Engineer: The target is a putative Se/S carrier protein-like domain-containing protein from Bacillota: MSSILAVFRSRAQTLDYVMRLKSNGINAAAVSTPREANVGCGLSAKIGTYDLARARNVLAYCNRSAFVGFFRVENNCGRTYVYPV

The starting antibody Fv, numbered sequentially along its heavy (HC) and light (LC) chains, is: VH: QVQLVESGGGVVQPGRSLRLSCAASGFTFSDYFMHWVRQAPGKGLEWVAVIFFSPSLRYSVDSVKGRFTISRDNSKNTLFLQMNSLRAEDTAVYYCAKDDLYGDKSSSLDVWGQGTTVTVSS VL: QSVLTQPPSVSAAPGQKVTISCSGSSSLTGIDGFSWYQQLPGTAPKLLIYDDSKRASGIPDRFSGSKSGTSTTLGITGLQTGDEADYYCGTLDLSTLAFVFGGGTKLTVL

The predicted pose of the binder on its target:
């Protein structure tokens, strides 16, 4: 299974983005940032892979001064892998 | 110096409206979530509402939903609370508070105003 | 009932140590971090502790905070009569986006 994380260095920006995504009809949640991302503030926005394009568009209207990037998260053979996308 | 100053409190009859204002200075207002917190006489603190960076993202305690609206004008560094259909149980000191939810810090209310008193009585 | 539960009162003599507990309910599923507030009689609340254990600017080191699961504890050593106040714990509930306070604890210094 895989998902997309939007990672910020700001918890407030993360929460604002999650709620902005939800208000745009995107299924999003605030989740703990996996250690494998090695960046951020401990809290990330989780979205489905199908929503990435819409999520990028929503970000343009948010405070993103602490935005790090979008990452794909994959679970393979019991390990978590995190890739920039 | 970081400062919050509330105004707009007063004595009103039940069913009437009041608009509270909170003037902010000494920080970049638009970078922070802002809250209203109230305290009825002899009672503890009760959170009332929060507003995010985006003014359309706002949440309130159930007891005031549909009656109170939190808003902000970032160009004037001002937070508002529109209070409609006031009831006796809304009688309290109303504080505005800055949420120091910035960077990797957890949420905390680091700066408070001195409060403005709302009394609802017939 | 309150999501955060505090004892209604605690007391201790000057110079002693006191702890004030704050217990989160099972319904509290997402915690951003705990903060503690002091309210002296007739004044606005003041932040003491943020991020579970960090002291706000100007707060003496005899005030401390700690966290265990969904619970937090404020410790005060070397009690002074000026510490007589109401104390509140608080946290942002990440699931509801409500900021929640405990019911408050009245500290009496006898």
């Amino acid at each position: 299974m895989s998902s997309i994380l939007a990672v910020f260095r700001s918890r407030a920006q993360t929460l604002d983005y999650v709620m902005r995504l939800k208000s745009n009809g995107i299924n999003a949640a605030a989740v703990s940032t996996p250690r494998e991302a090695n960046v951020g503030c401990g809290l990330s926005a989780k979205i489905g892979t199908y929503d990435l394009a819409r999520a990028r568009n929503v970000l343009a209207y948010c405070n993103r001064s602490a935005f790090v990037g979008f990452f794909r998260v994959e679970n393979n053979c019991g390990r978590t892998y995190v890739y920039p996308v | 110096q970081v400062q919050l100053v509330e105004s707009g409190g007063g004595v009103v009859q039940p069913g009437r409206s009041l608009r509270l204002s909170c003037a902010a200075s000494g920080f970049t207002f638009s970078d922070y979530f802002m809250h209203w917190v109230r305290q009825a006489p002899g009672k503890g603190l009760e959170w009332v509402a929060v507003i995010f960076f985006s003014p359309s993202l706002r949440y309130s305690v159930d007891s005031v939903k549909g009656r109170f609206t939190i808003s902000r004008d970032n160009s004037k560094n001002t937070l508002f609370l529109q209070m409609n259909s006031l009831r006796a149980e809304d009688t309290a000191v109303y504080y505005c508070a800055k949420d120091d939810l910035y960077g990797d810090k957890s949420s905390s209310l680091d700066v408070w105003g001195q409060g403005t008193t709302v009394t609802v009585s017939s | 009932q309150s999501v955060l539960t505090q004892p209604p009162s605690v007391s201790a003599a000057p110079g002693q140590k006191v702890t004030i507990s704050c217990s989160g309910s099972s319904s509290l599923t997402g915690i951003d971090g705990f903060s503690w507030y002091q309210q002296l009689p007739g004044t606005a609340p003041k932040l003491l502790i943020y991020d579970d254990s960090k002291r706000a600017s100007g707060i003496p080191d005899r005030f401390s905070g700690s966290k265990s699961g969904t619970s937090t504890t404020l410790g005060i050593t070397g009690l002074q009569t000026g510490d007589e106040a109401d104390y509140y714990c608080g946290t942002l509930d990440l699931s509801t986006l409500a900021f929640v306070f405990g019911g408050g604890t009245k500290l009496t210094v006898l």

Analyst: All structures and outcomes here are computed rather than measured, so real binding may differ.

Engineer: HC Leu101, in CDR-H3, rests against target Arg11 and Ala12. Should I expect L101F to boost binding?

Analyst: Yes, a large boost is predicted, and this variant becomes the template. The ring keeps both contacts and reaches target Leu15, probably covering more hydrophobic surface. HC Ser54 gains a hydrogen bond to target Asp16, while HC Asp104 gains a salt bridge to target Arg11 and a hydrogen bond to the Gly42 backbone.

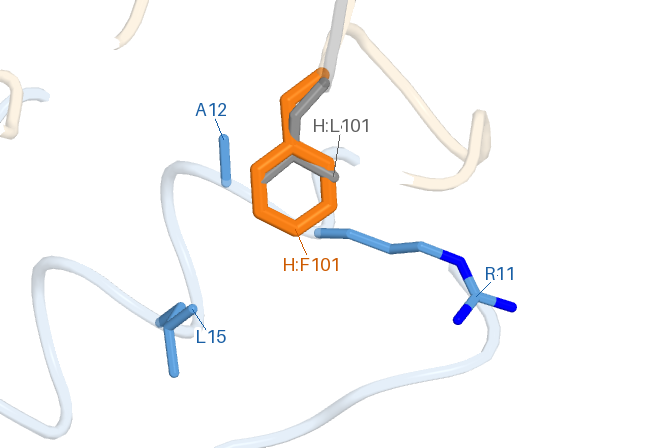
HC L101F beside target Arg11, Ala12 and Leu15, with the old side chain gray, the new orange and target residues blue. These views use one predicted model apiece and draw its polar contacts as dashes; the text goes by what most predictions agree on, which may be fewer bonds.

Engineer: HC Gly103 shares a backbone hydrogen bond with target Arg11. How does G103N alter the interaction?

Analyst: The predicted interaction is diminished. That bond survives and HC Phe101 adds one to target Ala12, but HC Asp104 loses its polar links to target Arg11 and Gly42. Asparagine may unsettle its neighbour.

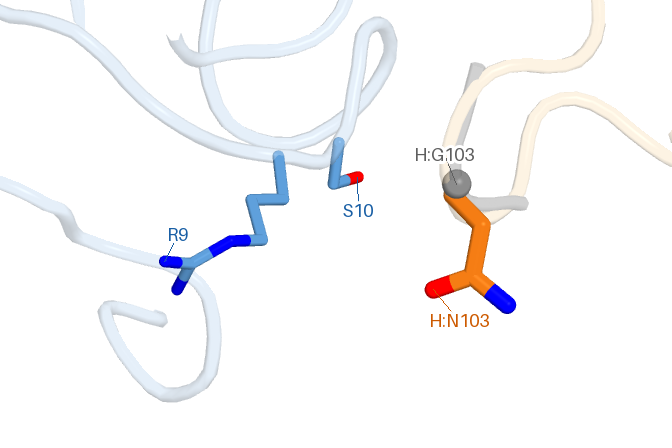
HC G103N with target Arg9 and Ser10.

Engineer: HC Phe33 touches target Ala12, HC Phe52 covers target Leu15, Asp16 and Met19, and HC Phe53 meets target Ala12, Gln13, Asp16 and Asn63. True or false: HC F33S+F52Y+F53Q strengthens binding.

Analyst: False; predicted binding gets far weaker, and the antibody cannot be placed reliably. Making three hydrophobic contacts more polar is a plausible cause, though no single mutation can be blamed.

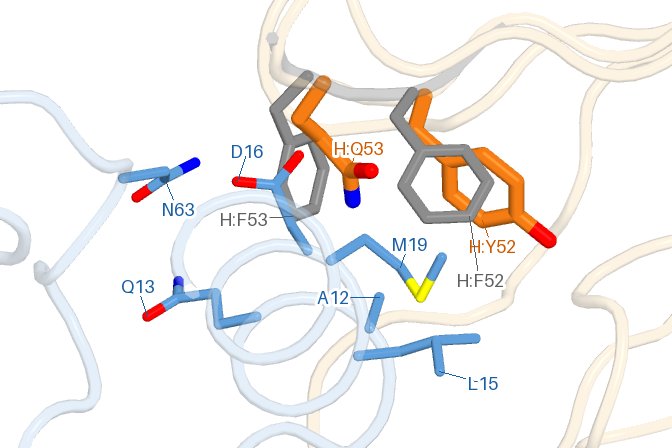
HC F53Q and F52Y laid onto the template's pose, with target Ala12, Asp16 and Met19.

Engineer: In CDR-L3, LC Asp93 has no stable contact, while LC Leu97 lies against target Leu15 and Met19. With HC F53L + LC D93N + LC L97A, would the binder hold on more firmly?

Analyst: Yes, more firmly in the model, and all three enter the template. HC Leu53 keeps the ring's partners and adds a backbone hydrogen bond to target Asp16. LC Asn93 stays out of contact, and LC Ala97 only grazes target Met19. Elsewhere, packing on target Leu15 and Arg20 grows, though HC Asp104 loses its salt bridge. The loops may sit better on the helix, but the credit cannot be divided.

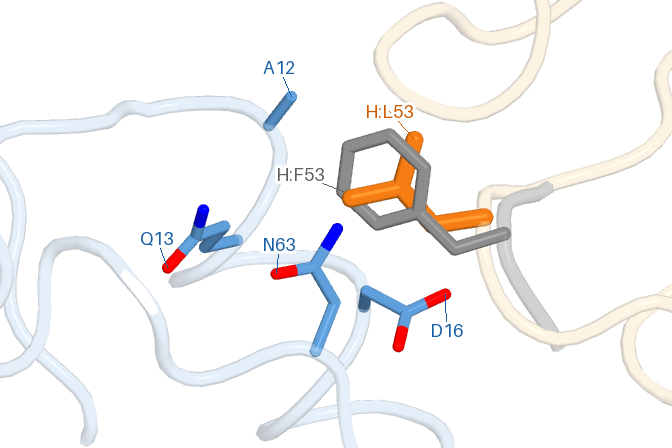
HC F53L with target Ala12, Gln13, Asp16 and Asn63.

Engineer: HC Ser30, in CDR-H1, just brushes target Asn63. Characterise the outcome of S30T.

Analyst: Essentially unchanged binding is predicted, so the template stays. Threonine makes the same glancing contact, probably too peripheral for its extra methyl to matter.

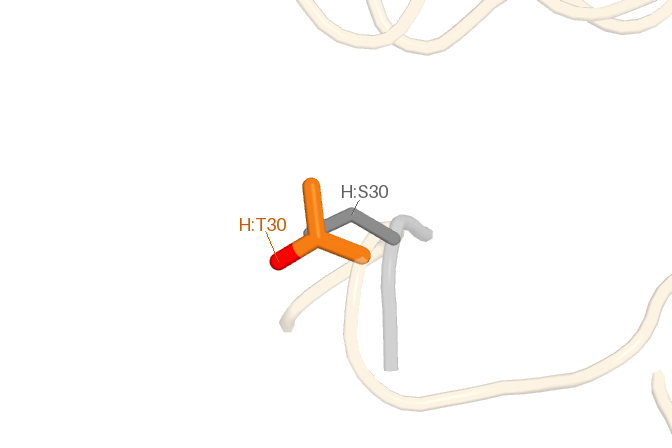
HC S30T, with no target residue close enough to draw.

Engineer: Back at HC Gly103, bonded to the target's Arg11 backbone, is G103R tighter, looser or the same?

Analyst: About the same, by prediction, so glycine stays. Arginine preserves the bond, which needs only backbone atoms, and adds no steady contact.

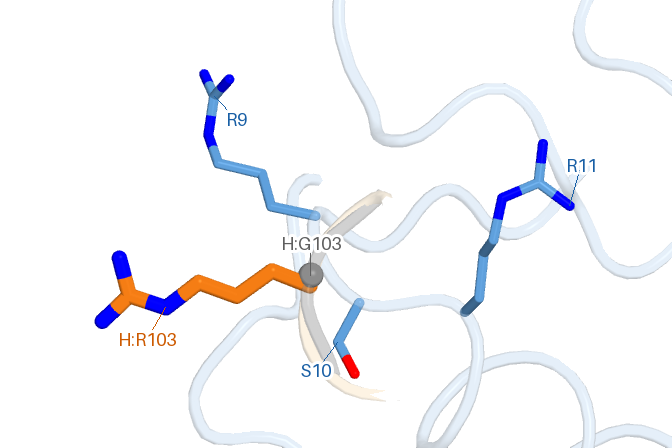
HC G103R with target Arg9, Ser10 and Arg11.

Engineer: HC Phe52 sits on the target helix, HC Tyr102 grazes target Ser10, and LC Ser95 skims target Met19 and Lys22. Should I expect HC F52Y + HC Y102D + LC S95T to boost binding?

Analyst: No, expect little change; none is kept. HC Tyr52 and LC Thr95 retain the old contacts. HC Asp102 hydrogen-bonds to target Ser10, and HC Asp31 to target Asn63, but such bonds may merely replace those to water.

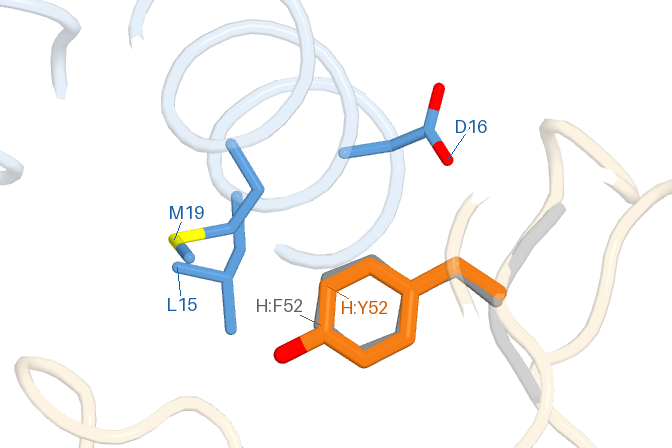
HC F52Y with target Leu15, Asp16 and Met19.

Engineer: HC Ser54, in CDR-H2, hydrogen-bonds to target Asp16 and Arg20. How does S54W alter the interaction?

Analyst: It is diminished in the model. Tryptophan loses those bonds and only brushes Arg20, while HC Leu53 and Leu57 also shed contacts. A small hydroxyl seems to suit this charged spot better than a bulky ring.

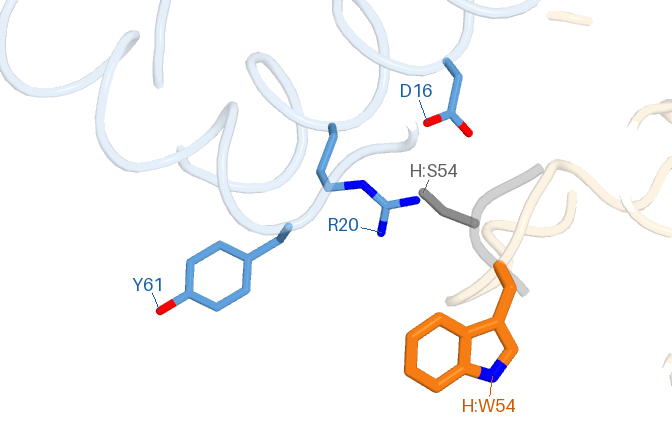
HC S54W with target Asp16, Arg20 and Tyr61.

Engineer: LC Asp32, in CDR-L1, forms a salt bridge with target Arg11. True or false: D32W strengthens binding.

Analyst: False; predicted binding gets weaker. Tryptophan lies against target Leu15 and Leu43, and HC Ser106 picks up a hydrogen bond to target Arg11, but these apparently cannot repay the lost charge pair.

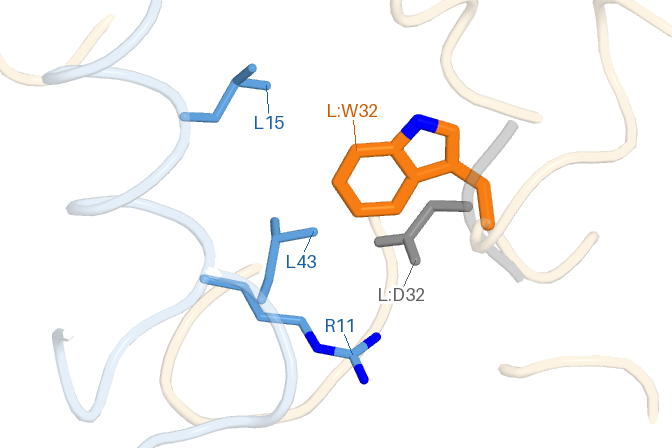
LC D32W with target Arg11, Leu15 and Leu43.

Engineer: HC Ser54 bonds to target Asp16 and Arg20, HC Phe101 covers target Arg11, Ala12 and Leu15, and LC Ser95 makes only faint contact. Would HC S54N + HC F101L + LC S95M hold on more firmly?

Analyst: No, less firmly, as modelled. HC Asn54 keeps only the backbone bond to target Asp16, HC Leu101 loses target Leu15 and the bond to Ala12, and LC Met95 remains marginal. Either HC mutation could explain the decline.

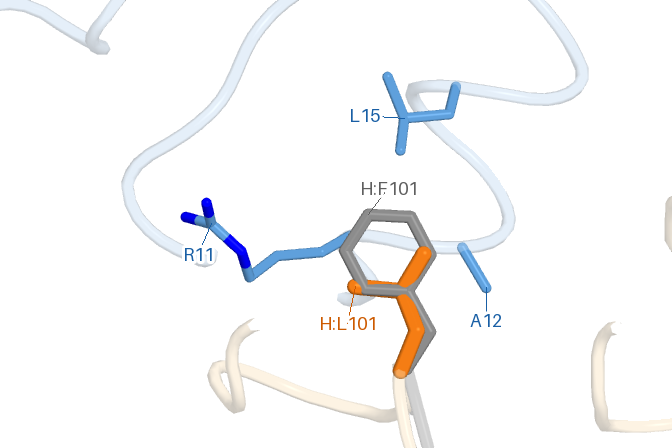
HC F101L with target Arg11, Ala12 and Leu15.

Engineer: HC Asp31 scarcely reaches target Asn63. Characterise the outcome of D31R.

Analyst: Roughly unchanged binding is expected, and aspartate stays. Arginine only skims target Ala12, suggesting that charge matters little at this edge.

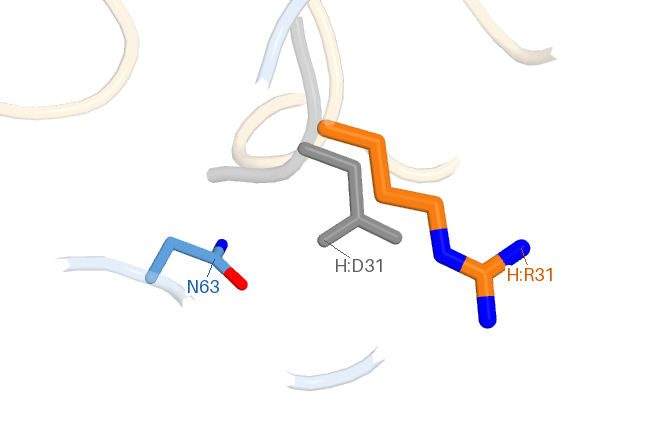
HC D31R with target Asn63.

Engineer: HC Leu57 contacts target Asp16, Met19 and Arg20. HC Gly103 and Asp104 hydrogen-bond to target Arg11, and the aspartate also touches target Cys41. Your verdict on HC L57P+G103D+D104G: tighter, looser or the same?

Analyst: Far looser, by prediction. HC Pro57 keeps only target Arg20, HC Asp103 has no lasting contact, and HC Gly104 hardly reaches target Arg11. HC Ser54 also loses its bonds to target Asp16. Proline and glycine change backbone freedom, so both loops may be distorted.

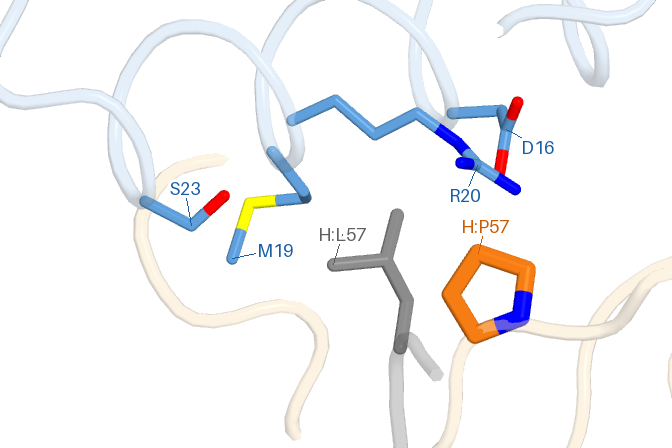
HC L57P with target Asp16, Met19, Arg20 and Ser23.

Engineer: HC Arg58 has no stable contact, HC Phe101 lies on the target helix, and LC Ala97 grazes target Met19. Should I expect HC R58A + HC F101G + LC A97L to boost binding?

Analyst: No, expect a steep decline. HC Ala58 remains out of contact and LC Leu97 settles against target Met19, but HC Gly101 only skims target Arg11 and Ala12. Losing the ring is the likeliest cause, though it is not isolated here.

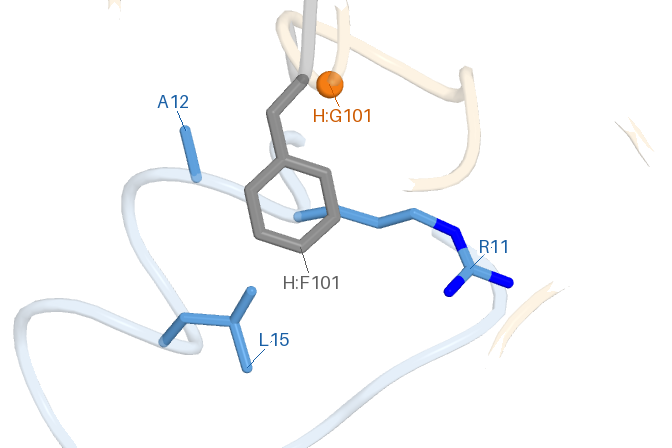
HC F101G with target Arg11, Ala12 and Leu15.

Engineer: HC Phe52 and Ser54 both engage target Asp16, and HC Gly103 bonds to target Arg11. True or false: HC F52R+S54R+G103I strengthens binding.

Analyst: False; computed binding is far weaker, with no trustworthy pose to inspect. Two long, positive side chains near target Arg20 might bring crowding and repulsion.

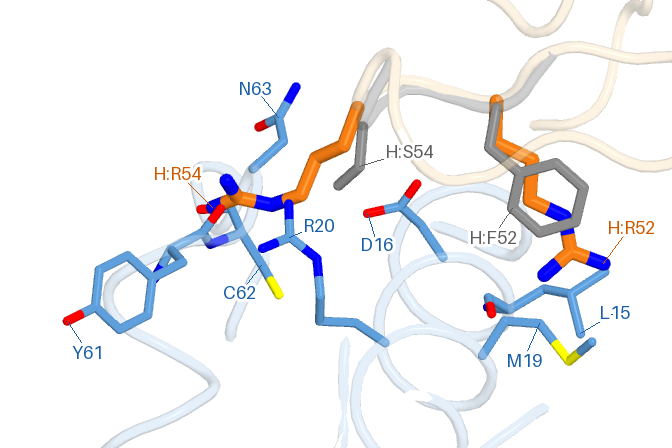
HC S54R and F52R laid onto the template's pose, with target Asp16, Met19 and Arg20.

Engineer: Would HC S54K alone, replacing the serine bonded to target Asp16 and Arg20, give a firmer hold?

Analyst: No, the predicted hold is less firm. Lysine only brushes target Arg20, Tyr61 and Asn63, and HC Leu53 loses packing. No salt bridge to target Asp16 appears, perhaps because lysine is too long for the spot.

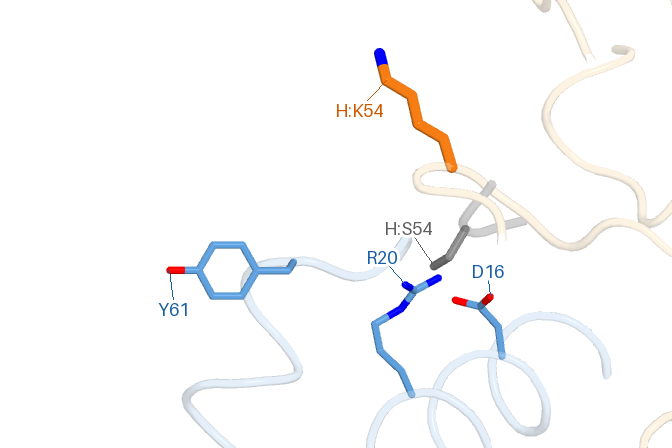
HC S54K with target Asp16, Arg20 and Tyr61.

Engineer: HC Ser56 lightly touches target Arg20. Characterise the outcome of S56K.

Analyst: Predicted binding is about the same, so serine stays. Lysine finds no steady partner and probably points into solvent.

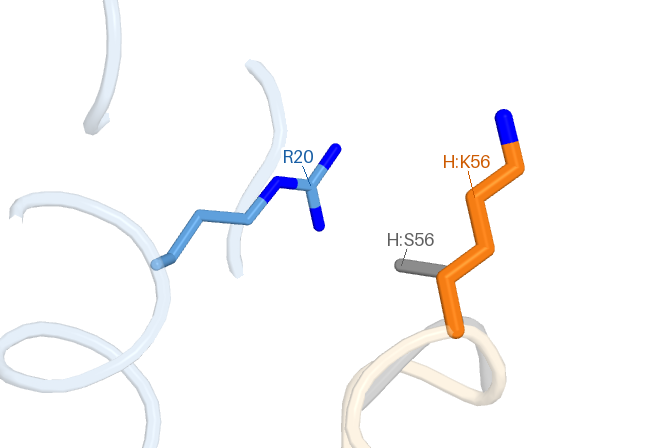
HC S56K with target Arg20.

Engineer: HC Phe52 covers target Leu15, Asp16 and Met19. Your verdict on F52L: tighter, looser or the same?

Analyst: Tighter in the model, making this the template. Leucine keeps target Asp16 and Met19 but gives up Leu15, so the contacts do not explain the gain.

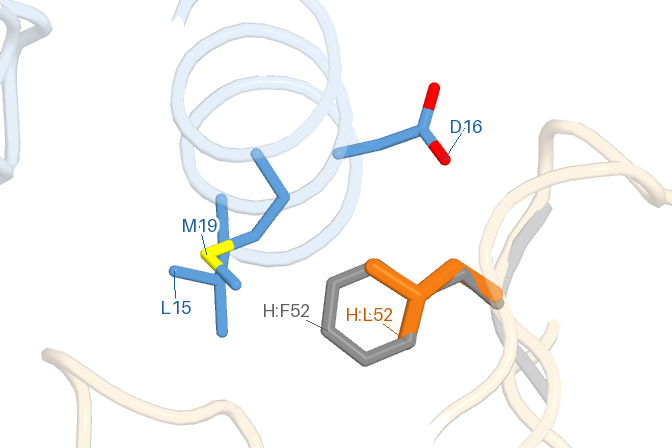
HC F52L with target Leu15, Asp16 and Met19.

Engineer: Which variant is best overall?

Analyst: The one carrying HC F52L+F53L+L101F and LC D93N+L97A, predicted to bind far better than the start, with a confidently modelled interface: VH: QVQLVESGGGVVQPGRSLRLSCAASGFTFSDYFMHWVRQAPGKGLEWVAVILLSPSLRYSVDSVKGRFTISRDNSKNTLFLQMNSLRAEDTAVYYCAKDDFYGDKSSSLDVWGQGTTVTVSS VL: QSVLTQPPSVSAAPGQKVTISCSGSSSLTGIDGFSWYQQLPGTAPKLLIYDDSKRASGIPDRFSGSKSGTSTTLGITGLQTGDEADYYCGTLNLSTAAFVFGGGTKLTVL

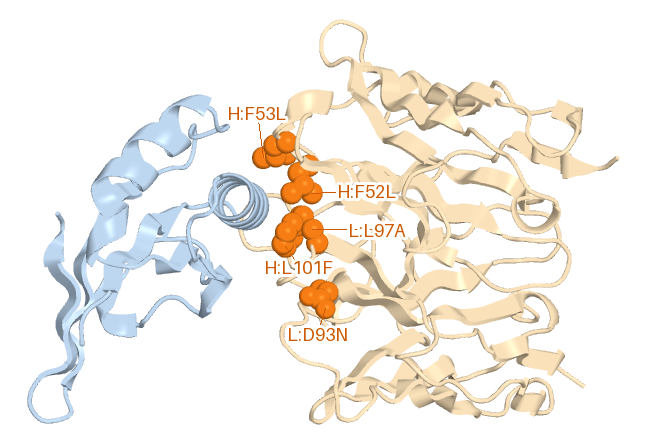
The final complex, with the target pale blue, the binder pale orange and side chains that differ from the start as orange spheres.

Engineer: What does this target want from a binder?

Analyst: The predictions favor hydrophobic cover along the target helix at Ala12, Leu15 and Met19. That means phenylalanine at HC 101 and leucines at HC 52, 53 and 57, supported by the rings of HC Phe33 and Tyr59. They also favor polar partners for the helix's charged residues: a small serine at HC 54 for target Asp16, and LC Asp32 plus the HC 103 backbone for target Arg11.

They argue against long or bulky side chains at HC 54, shrinking HC 101, and trading the LC 32 salt bridge for packing. Making several hydrophobic contacts polar at once, or altering proline and glycine content in both CDR-H2 and CDR-H3, also looks costly. The mutations tried at the rim, HC 30, 31 and 56, offer no predicted gain.